User: The target is a Cro/Cl family transcriptional regulator from Burkholderiales.

Target sequence: MKKSEAINILGGNISAAAKAIGVSYQAVAKWPDPLSPRIVDRVIAAQARMMRSSRRKPTLKEPTHA

Starting nanobody, numbered sequentially along the chain: EVQLVESGGGLVQAGGSLRLSCAASGFTISSHIMGWYRQAPGKQRVVVASIILGIYTEYSNSVKGRFTISRDNAKNTVYLQMNSLKPEDTAVYYCAKEIYYFRDGRVVSDTYWGQGTQVTVSS

Backbone model:
């Protein structure tokens, strides 16, 4: 996984990605490219949390891509 | 351009098996959440299986132990192995590419859909 791809998934900037993962800005800034397996695992955990949170809300009849 | 093409649907007897395929183009499946959804006539489209970043899998309670989501990164393809099929599994099955991201203190989502493949399970 590319560092830029993970940052985009987590909010589009280092500050947002840091908040989503629960780490410092500097920790994300120092991420390798491509990401290490440990960091990929943390991105997976964050995505799973976001997915579960989104699915608890009332579902729109058909979500659309914008 | 993102494209998702489902295949492998058909008519099968109760207790039987089918394997669905979802060929993806325009992105790498291991960098996303991929899901299988289904929609029965007159019902809401609901998730049945998800694979997160090509590694972590989750299933709805109704399909746990019977369905398995998997992927082949070399073919950029996601699969749904469906075993012990029941008439209530009858639906159009959709492959989905899902993006969840944090924005302004909220989770935002986008979903891209394939055209769907019909699965019919006869008793």
């Amino acid at each position: 996984m590319k560092k830029s791809e993970a940052i985009n998934i987590l909010g589009g900037n280092i500050s947002a990605a840091a908040k989503a993962i629960g780490v410092s800005y500097q920790a994300v800034a120092k991420w390798p490219d491509p990401l290490s397996p440990r960091i990929v695992d943390r991105v997976i955990a964050a995505q799973a949390r976001m997915m579960r949170s989104s699915r608890r809300k009332p579902t729109l009849k058909e979500p659309t891509h914008a | 351009e993102v494209q998702l093409v489902e295949s492998g649907g058909g008519l099968v007897q109760a207790g039987g098996s089918l394997r669905l395929s979802c060929a993806a183009s325009g992105f790498t499946i291991s960098s996303h959440i991929m899901g299988w959804y289904r929609q029965a006539p007159g019902k809401q489209r609901v998730v049945v299986a998800s694979i997160i970043l090509g590694i972590y899998t989750e299933y709805s309670n109704s399909v746990k132990g019977r369905f398995t989501i998997s992927r082949d990164n070399a073919k950029n393809t996601v699969y749904l192995q469906m075993n012990s099929l029941k008439p209530e599994d009858t639906a159009v099955y959709y492959c989905a590419k899902e993006i969840y991201y944090f924005r302004d203190g909220r989770v935002v989502s986008d979903t891209y859909w394939g055209q769907g493949t019909q699965v019919t399970v006869s008793s």

Advisor: All structures and binding outcomes here are computer predictions, not measurements.

User: Round 1 is Y100V, in the binder's CDR3. What happens?

Advisor: Tyr100 makes a backbone hydrogen bond to target Gln47 and rests against Met50, Met51 and Ser54. The variant is predicted to bind more weakly. No reliable pose emerges, but valine is probably too short to cover this helical patch.

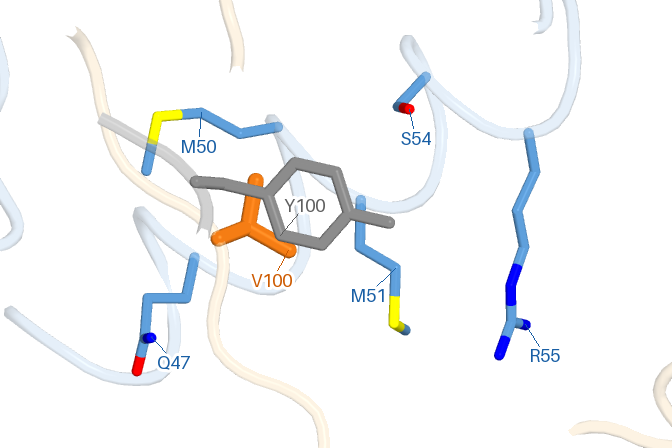
Y100V, with the old side chain gray, the new one orange, and target residues including Gln47, Met50 and Met51 blue. Each close-up shows one of several predicted models, with close polar atoms joined by dashes; the text counts only contacts that most of the models share.

User: And Y100I?

Advisor: Replacing the same contacts with isoleucine also weakens predicted binding. Its placement is uncertain, though both results suggest that a branched aliphatic group cannot stand in for the broad ring.

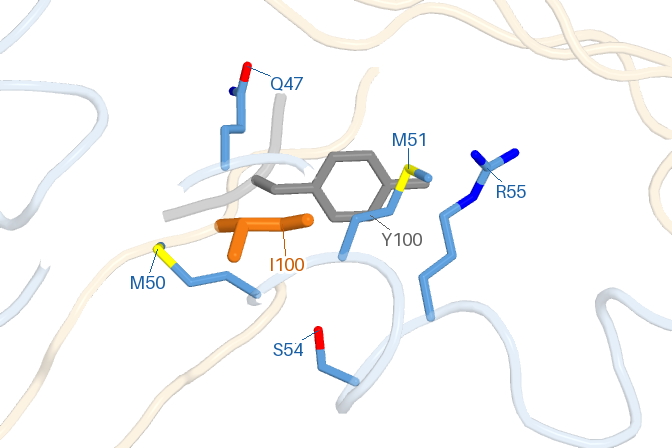
Y100I beside target Gln47, Met50, Met51 and Ser54.

User: Round 3 combines S50G, Y56R, Y101G and V107I.

Advisor: In CDR2, Ser50 hydrogen-bonds to target Arg55, and Tyr56 grazes target Ile44 and Arg52. In CDR3, Tyr101 and Val107 meet target Ile9 and Met50, respectively. Predicted binding is weaker, with no dependable pose. The glycines may sacrifice useful side-chain contacts, but no substitution is isolated.

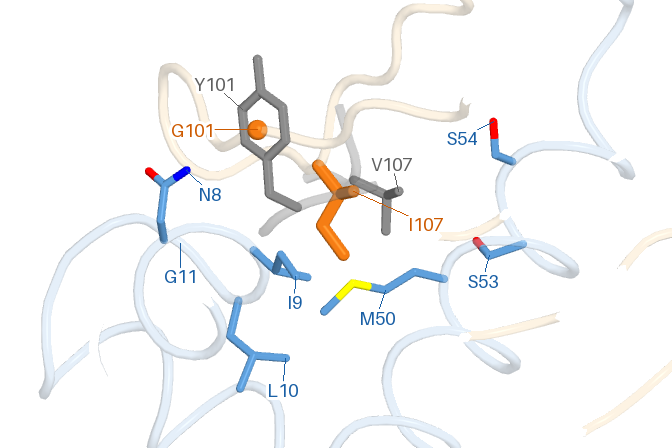
V107I and Y101G overlaid on the earlier pose, near target Ile9 and Met50.

User: What about I33M, in CDR1?

Advisor: Ile33 touches target Gln47 and Met51. Predicted binding is essentially unchanged, so isoleucine stays. Methionine keeps only the Met51 contact, a loss perhaps offset elsewhere, as by a new hydrogen bond from framework Tyr37 to target Arg55.

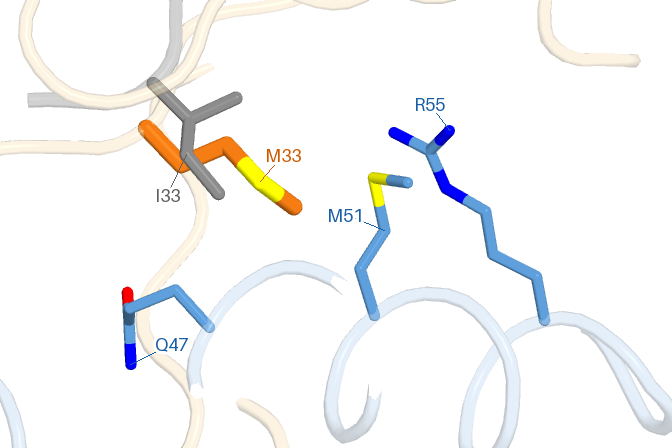
I33M beside target Gln47, Met51 and Arg55.

User: Round 5 is F102L.

Advisor: Phe102, in CDR3, lies against target Ala20. This variant is predicted to bind more tightly and becomes the baseline. The binder shifts, and Leu102 contacts target Leu10 and Met50 while forming a backbone-to-backbone hydrogen bond with Ile9. The smaller side chain may let the main chains approach.

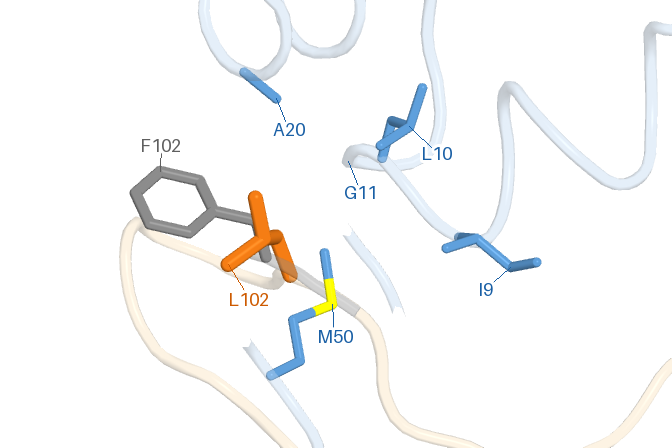
F102L among target Ile9, Leu10, Ala20 and Met50.

User: How do Y101N, R103D and V107L fare together?

Advisor: Tyr101 and Val107 touch target Ile9 and Met50, while Arg103 hydrogen-bonds to target Asn8, including its backbone. The combination is predicted to bind much more weakly, and its pose is unresolved. Aspartate cannot donate arginine's hydrogen bonds, which is one possible cause.

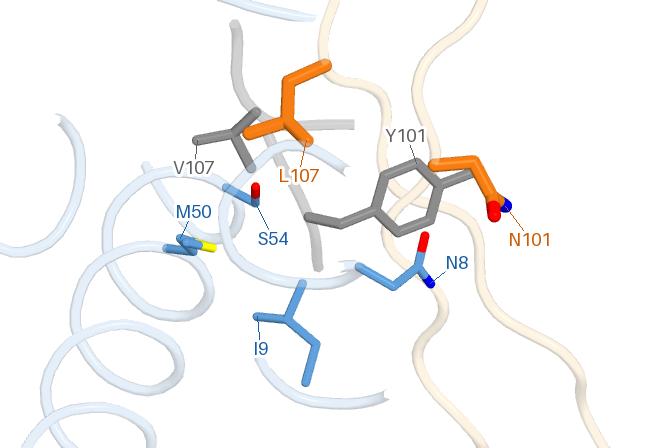
V107L and Y101N overlaid on the earlier pose, near target Asn8, Ile9 and Met50.

User: Round 7 brings S31H, I52F and I55V.

Advisor: Ser31 in CDR1 brushes target Glu5. In CDR2, Ile52 meets target Ala48 and Met51, and Ile55 meets target Ile44. Predicted binding tightens, and all three carry forward. In a shifted pose, His31 skims target Ile44, Phe52 keeps the same partners, and Val55 has no stable contact. Binder Leu53 gains target Ala45, but other contacts vanish, leaving the improvement unexplained.

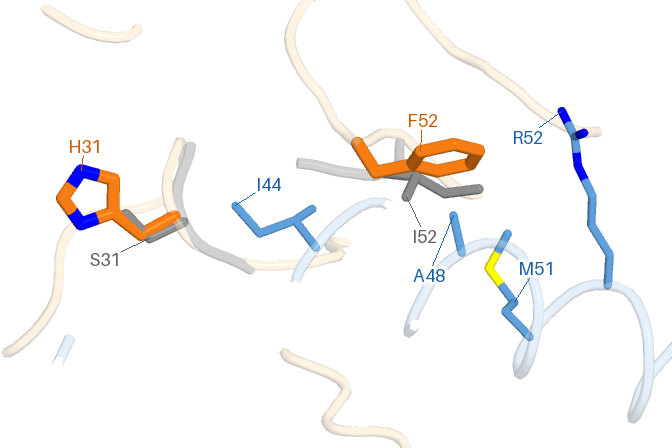
I52F and S31H near target Ile44, Ala48 and Met51, with the old binder overlaid on the new pose.

User: What about F52V, L53F, L102Y and Y112W?

Advisor: Phe52 touches target Ala48 and Met51, Leu53 target Ile44 and Ala45, and Leu102 target Ile9, Leu10 and Met50. Tyr112, in CDR3, has no consistent partner. The set is predicted to bind more tightly and becomes the baseline.

Val52 retains target Met51, Phe53 reaches target Met1, Ile44 and Gln47, and Trp112 remains unengaged. Tyr102 keeps leucine's backbone bond and packing while adding target Ala20, so small size alone cannot explain round 5. Broader coverage by the rings at 53 and 102 may help, though the credit cannot be divided.

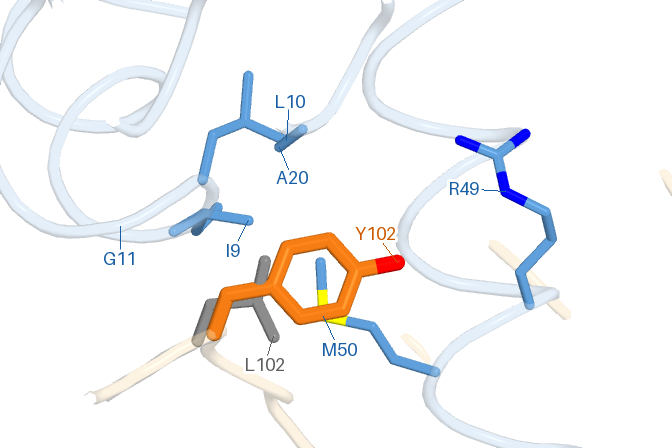
L102Y among target Ile9, Leu10, Ala20 and Met50.

User: Round 9 is R103S.

Advisor: Arg103 leans on target Asn8 and hydrogen-bonds to its side chain and backbone. Predicted binding is far weaker. There is no trustworthy pose, but serine probably lacks the reach for those bonds, as may aspartate in round 6.

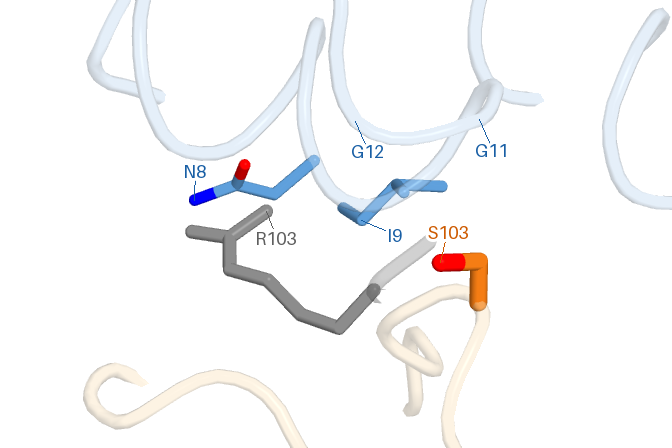
R103S beside target Asn8, Ile9, Gly11 and Gly12.

User: And V55P?

Advisor: Val55 now rests on target Ile44. With proline, the binder is predicted to bind more weakly. Pro55 makes no lasting contact, and binder Phe53 loses target Met1 and Gln47, suggesting that proline's constrained backbone distorts CDR2.

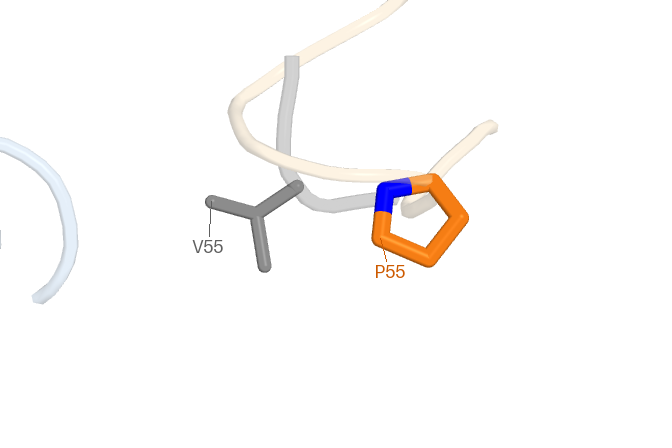
V55P, with the old binder overlaid on the new pose and no target residue close enough to draw.

User: Round 11 is H31S.

Advisor: His31 has no stable target contact in this baseline. Restoring the starting serine tightens predicted binding, so it is kept. Serine has no stable partner either, and the contacts do not explain the gain.

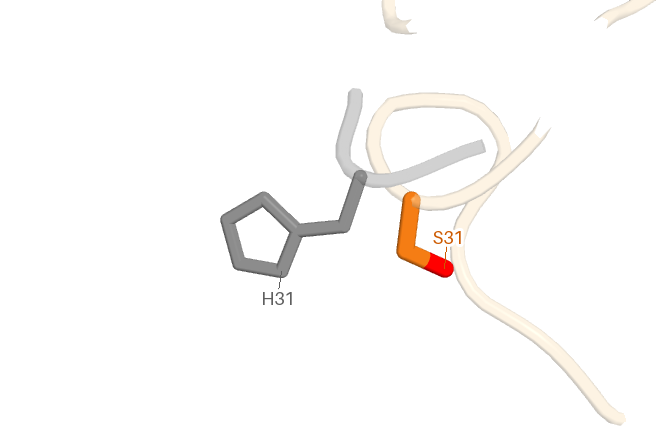
H31S, with no target residue near enough to show.

User: What does I33M do on this baseline?

Advisor: Ile33 still touches target Gln47 and Met51. This time the variant is predicted to bind much more weakly. Met33 keeps both partners, but binder Val52 loses target Ala48 and Met51, and binder Phe53 loses target Gln47. Positions 52 and 53 have changed since round 4, so the longer methionine may disturb these neighbours where it fitted beside the earlier ones.

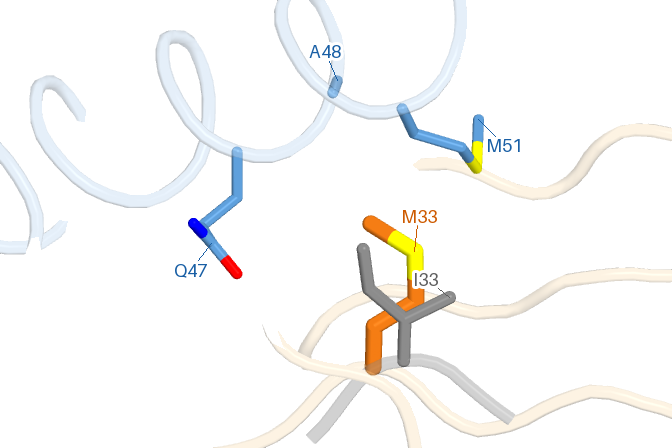
I33M beside target Gln47, Ala48 and Met51.

User: Round 13 combines I33M, F53Q, Y100W and Y101V.

Advisor: Ile33 and Tyr100 have their original partners, Phe53 touches target Ile44 and Gln47, and Tyr101 touches target Asn8 and Ile9. Predicted binding weakens sharply. Met33 adds target Ala48 and Trp100 adds packing against target Gln47, but Gln53 keeps only target Ile44, and Val101 only target Ile9. Binder Val52, Val55 and Tyr56 also lose contacts. Disrupted CDR2 packing may again be responsible, as with I33M alone.

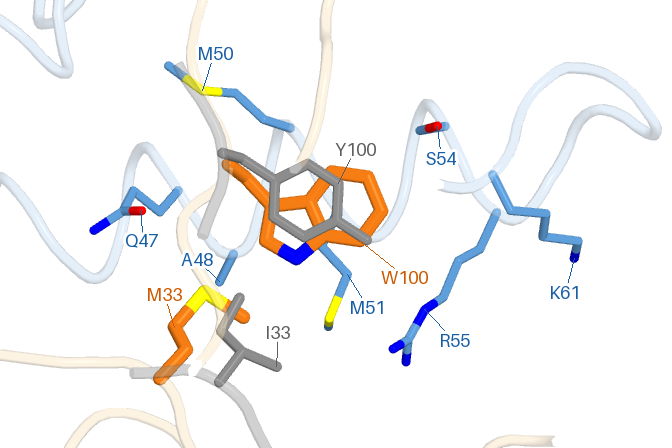
Y100W and I33M near target Gln47, Ala48, Met50 and Met51.

User: How about Y56R, E58A and Y101W?

Advisor: Tyr56 meets target Ile44, and Tyr101 target Asn8 and Ile9. Glu58, in CDR2, lies against target Met51 and Arg52, forming a salt bridge with the latter. Much weaker binding is predicted. Arg56 and Trp101 preserve the old contacts, with Arg56 adding target Ala45, whereas Ala58 merely grazes target Met51. Losing the salt bridge while adding positive charge nearby is a plausible cause.

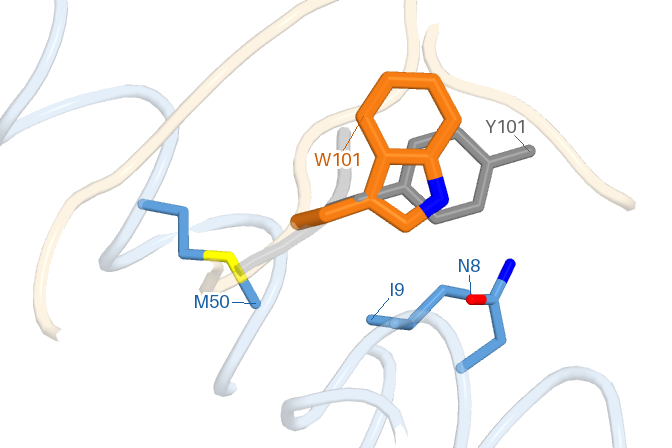
Y101W beside target Asn8, Ile9 and Met50.

User: Round 15 is I33V, F53L, R103S and W112Y.

Advisor: Ile33 contacts target Gln47 and Met51, Phe53 target Ile44 and Gln47, and Arg103 target Asn8, while Trp112 has no regular partner. The variant is predicted to bind far more weakly and cannot be placed reliably. Given round 9, R103S could be enough to account for this.

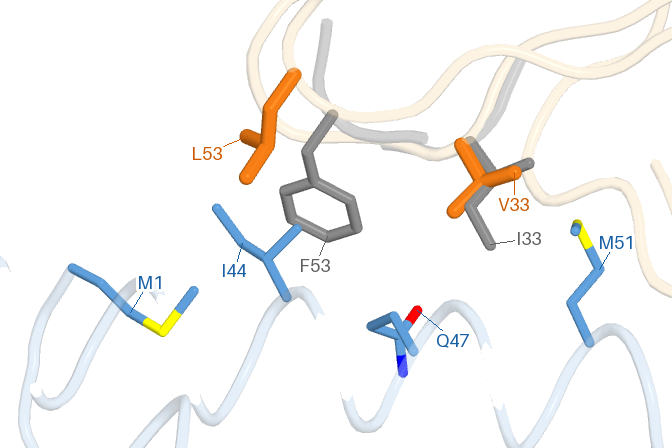
F53L and I33V overlaid on the earlier pose, near target Ile44, Gln47 and Met51.

User: And S50N, V55L, Y100W and Y101W?

Advisor: Ser50 touches target Met51 and hydrogen-bonds to Arg55, Val55 meets target Ile44, and both tyrosines sit as before. Predicted binding falls steeply. Asn50 and Trp100 retain the old partners, but the pose moves: Leu55 meets target Ala45 instead, Trp101 loses target Asn8, and binder Glu58 loses its salt bridge. The combined bulk may push the binder out of position.

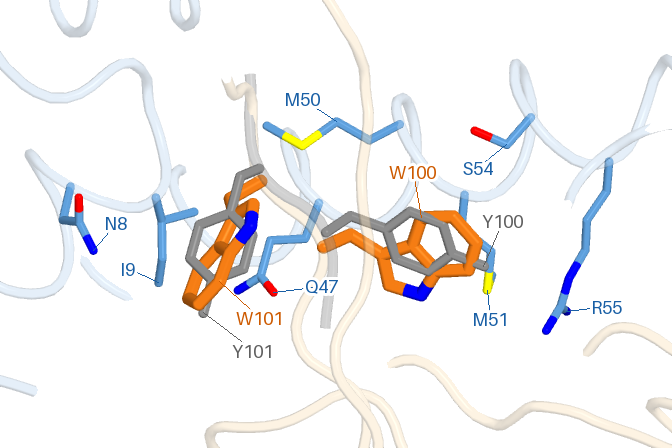
Y100W and Y101W near target Ile9, Gln47, Met50 and Met51.

User: Which design comes out best, and what does this target want?

Advisor: The round 11 baseline, which is predicted to bind much more tightly than the start. It carries I52V, L53F, I55V, F102Y and Y112W.

Its sequence: EVQLVESGGGLVQAGGSLRLSCAASGFTISSHIMGWYRQAPGKQRVVVASIVFGVYTEYSNSVKGRFTISRDNAKNTVYLQMNSLKPEDTAVYYCAKEIYYYRDGRVVSDTWWGQGTQVTVSS

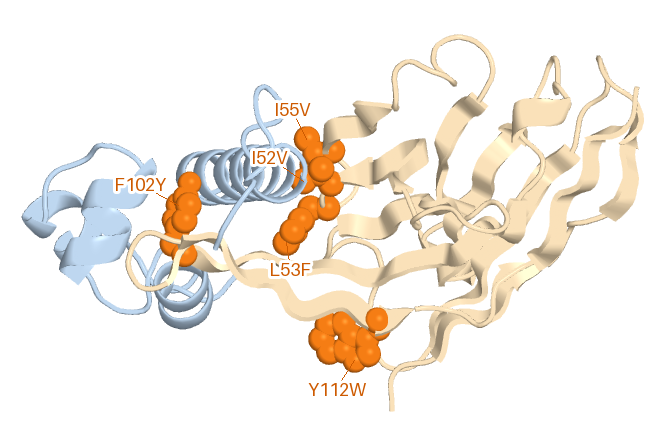
The final complex, with the target pale blue, the binder pale orange, and side chains that differ from the start as orange spheres.

The predictions favor hydrophobic coverage of the target helix from Ile44 to Met51. The binder supplies it with isoleucine at 33, compact valines at 52, 55 and 107, and rings at 53, 56 and 100. Single substitutions support Ile33 and Tyr100 most directly.

Around target Asn8 to Leu10, they favor tyrosine at binder position 101, leucine or tyrosine at 102 with a backbone bond to target Ile9, and a long hydrogen-bond donor, arginine, at 103. The target's arginines have polar partners in the modelled complex: binder Glu58 pairs with target Arg52, while binder Glu98, Tyr37 and Ser50 engage target Arg55.

The predictions disfavor valine or isoleucine at 100, serine at 103, proline at 55, and methionine at 33 in the final background. Removing Glu58 or enlarging several interface residues at once also looks unfavorable, though that evidence comes only from combined substitutions.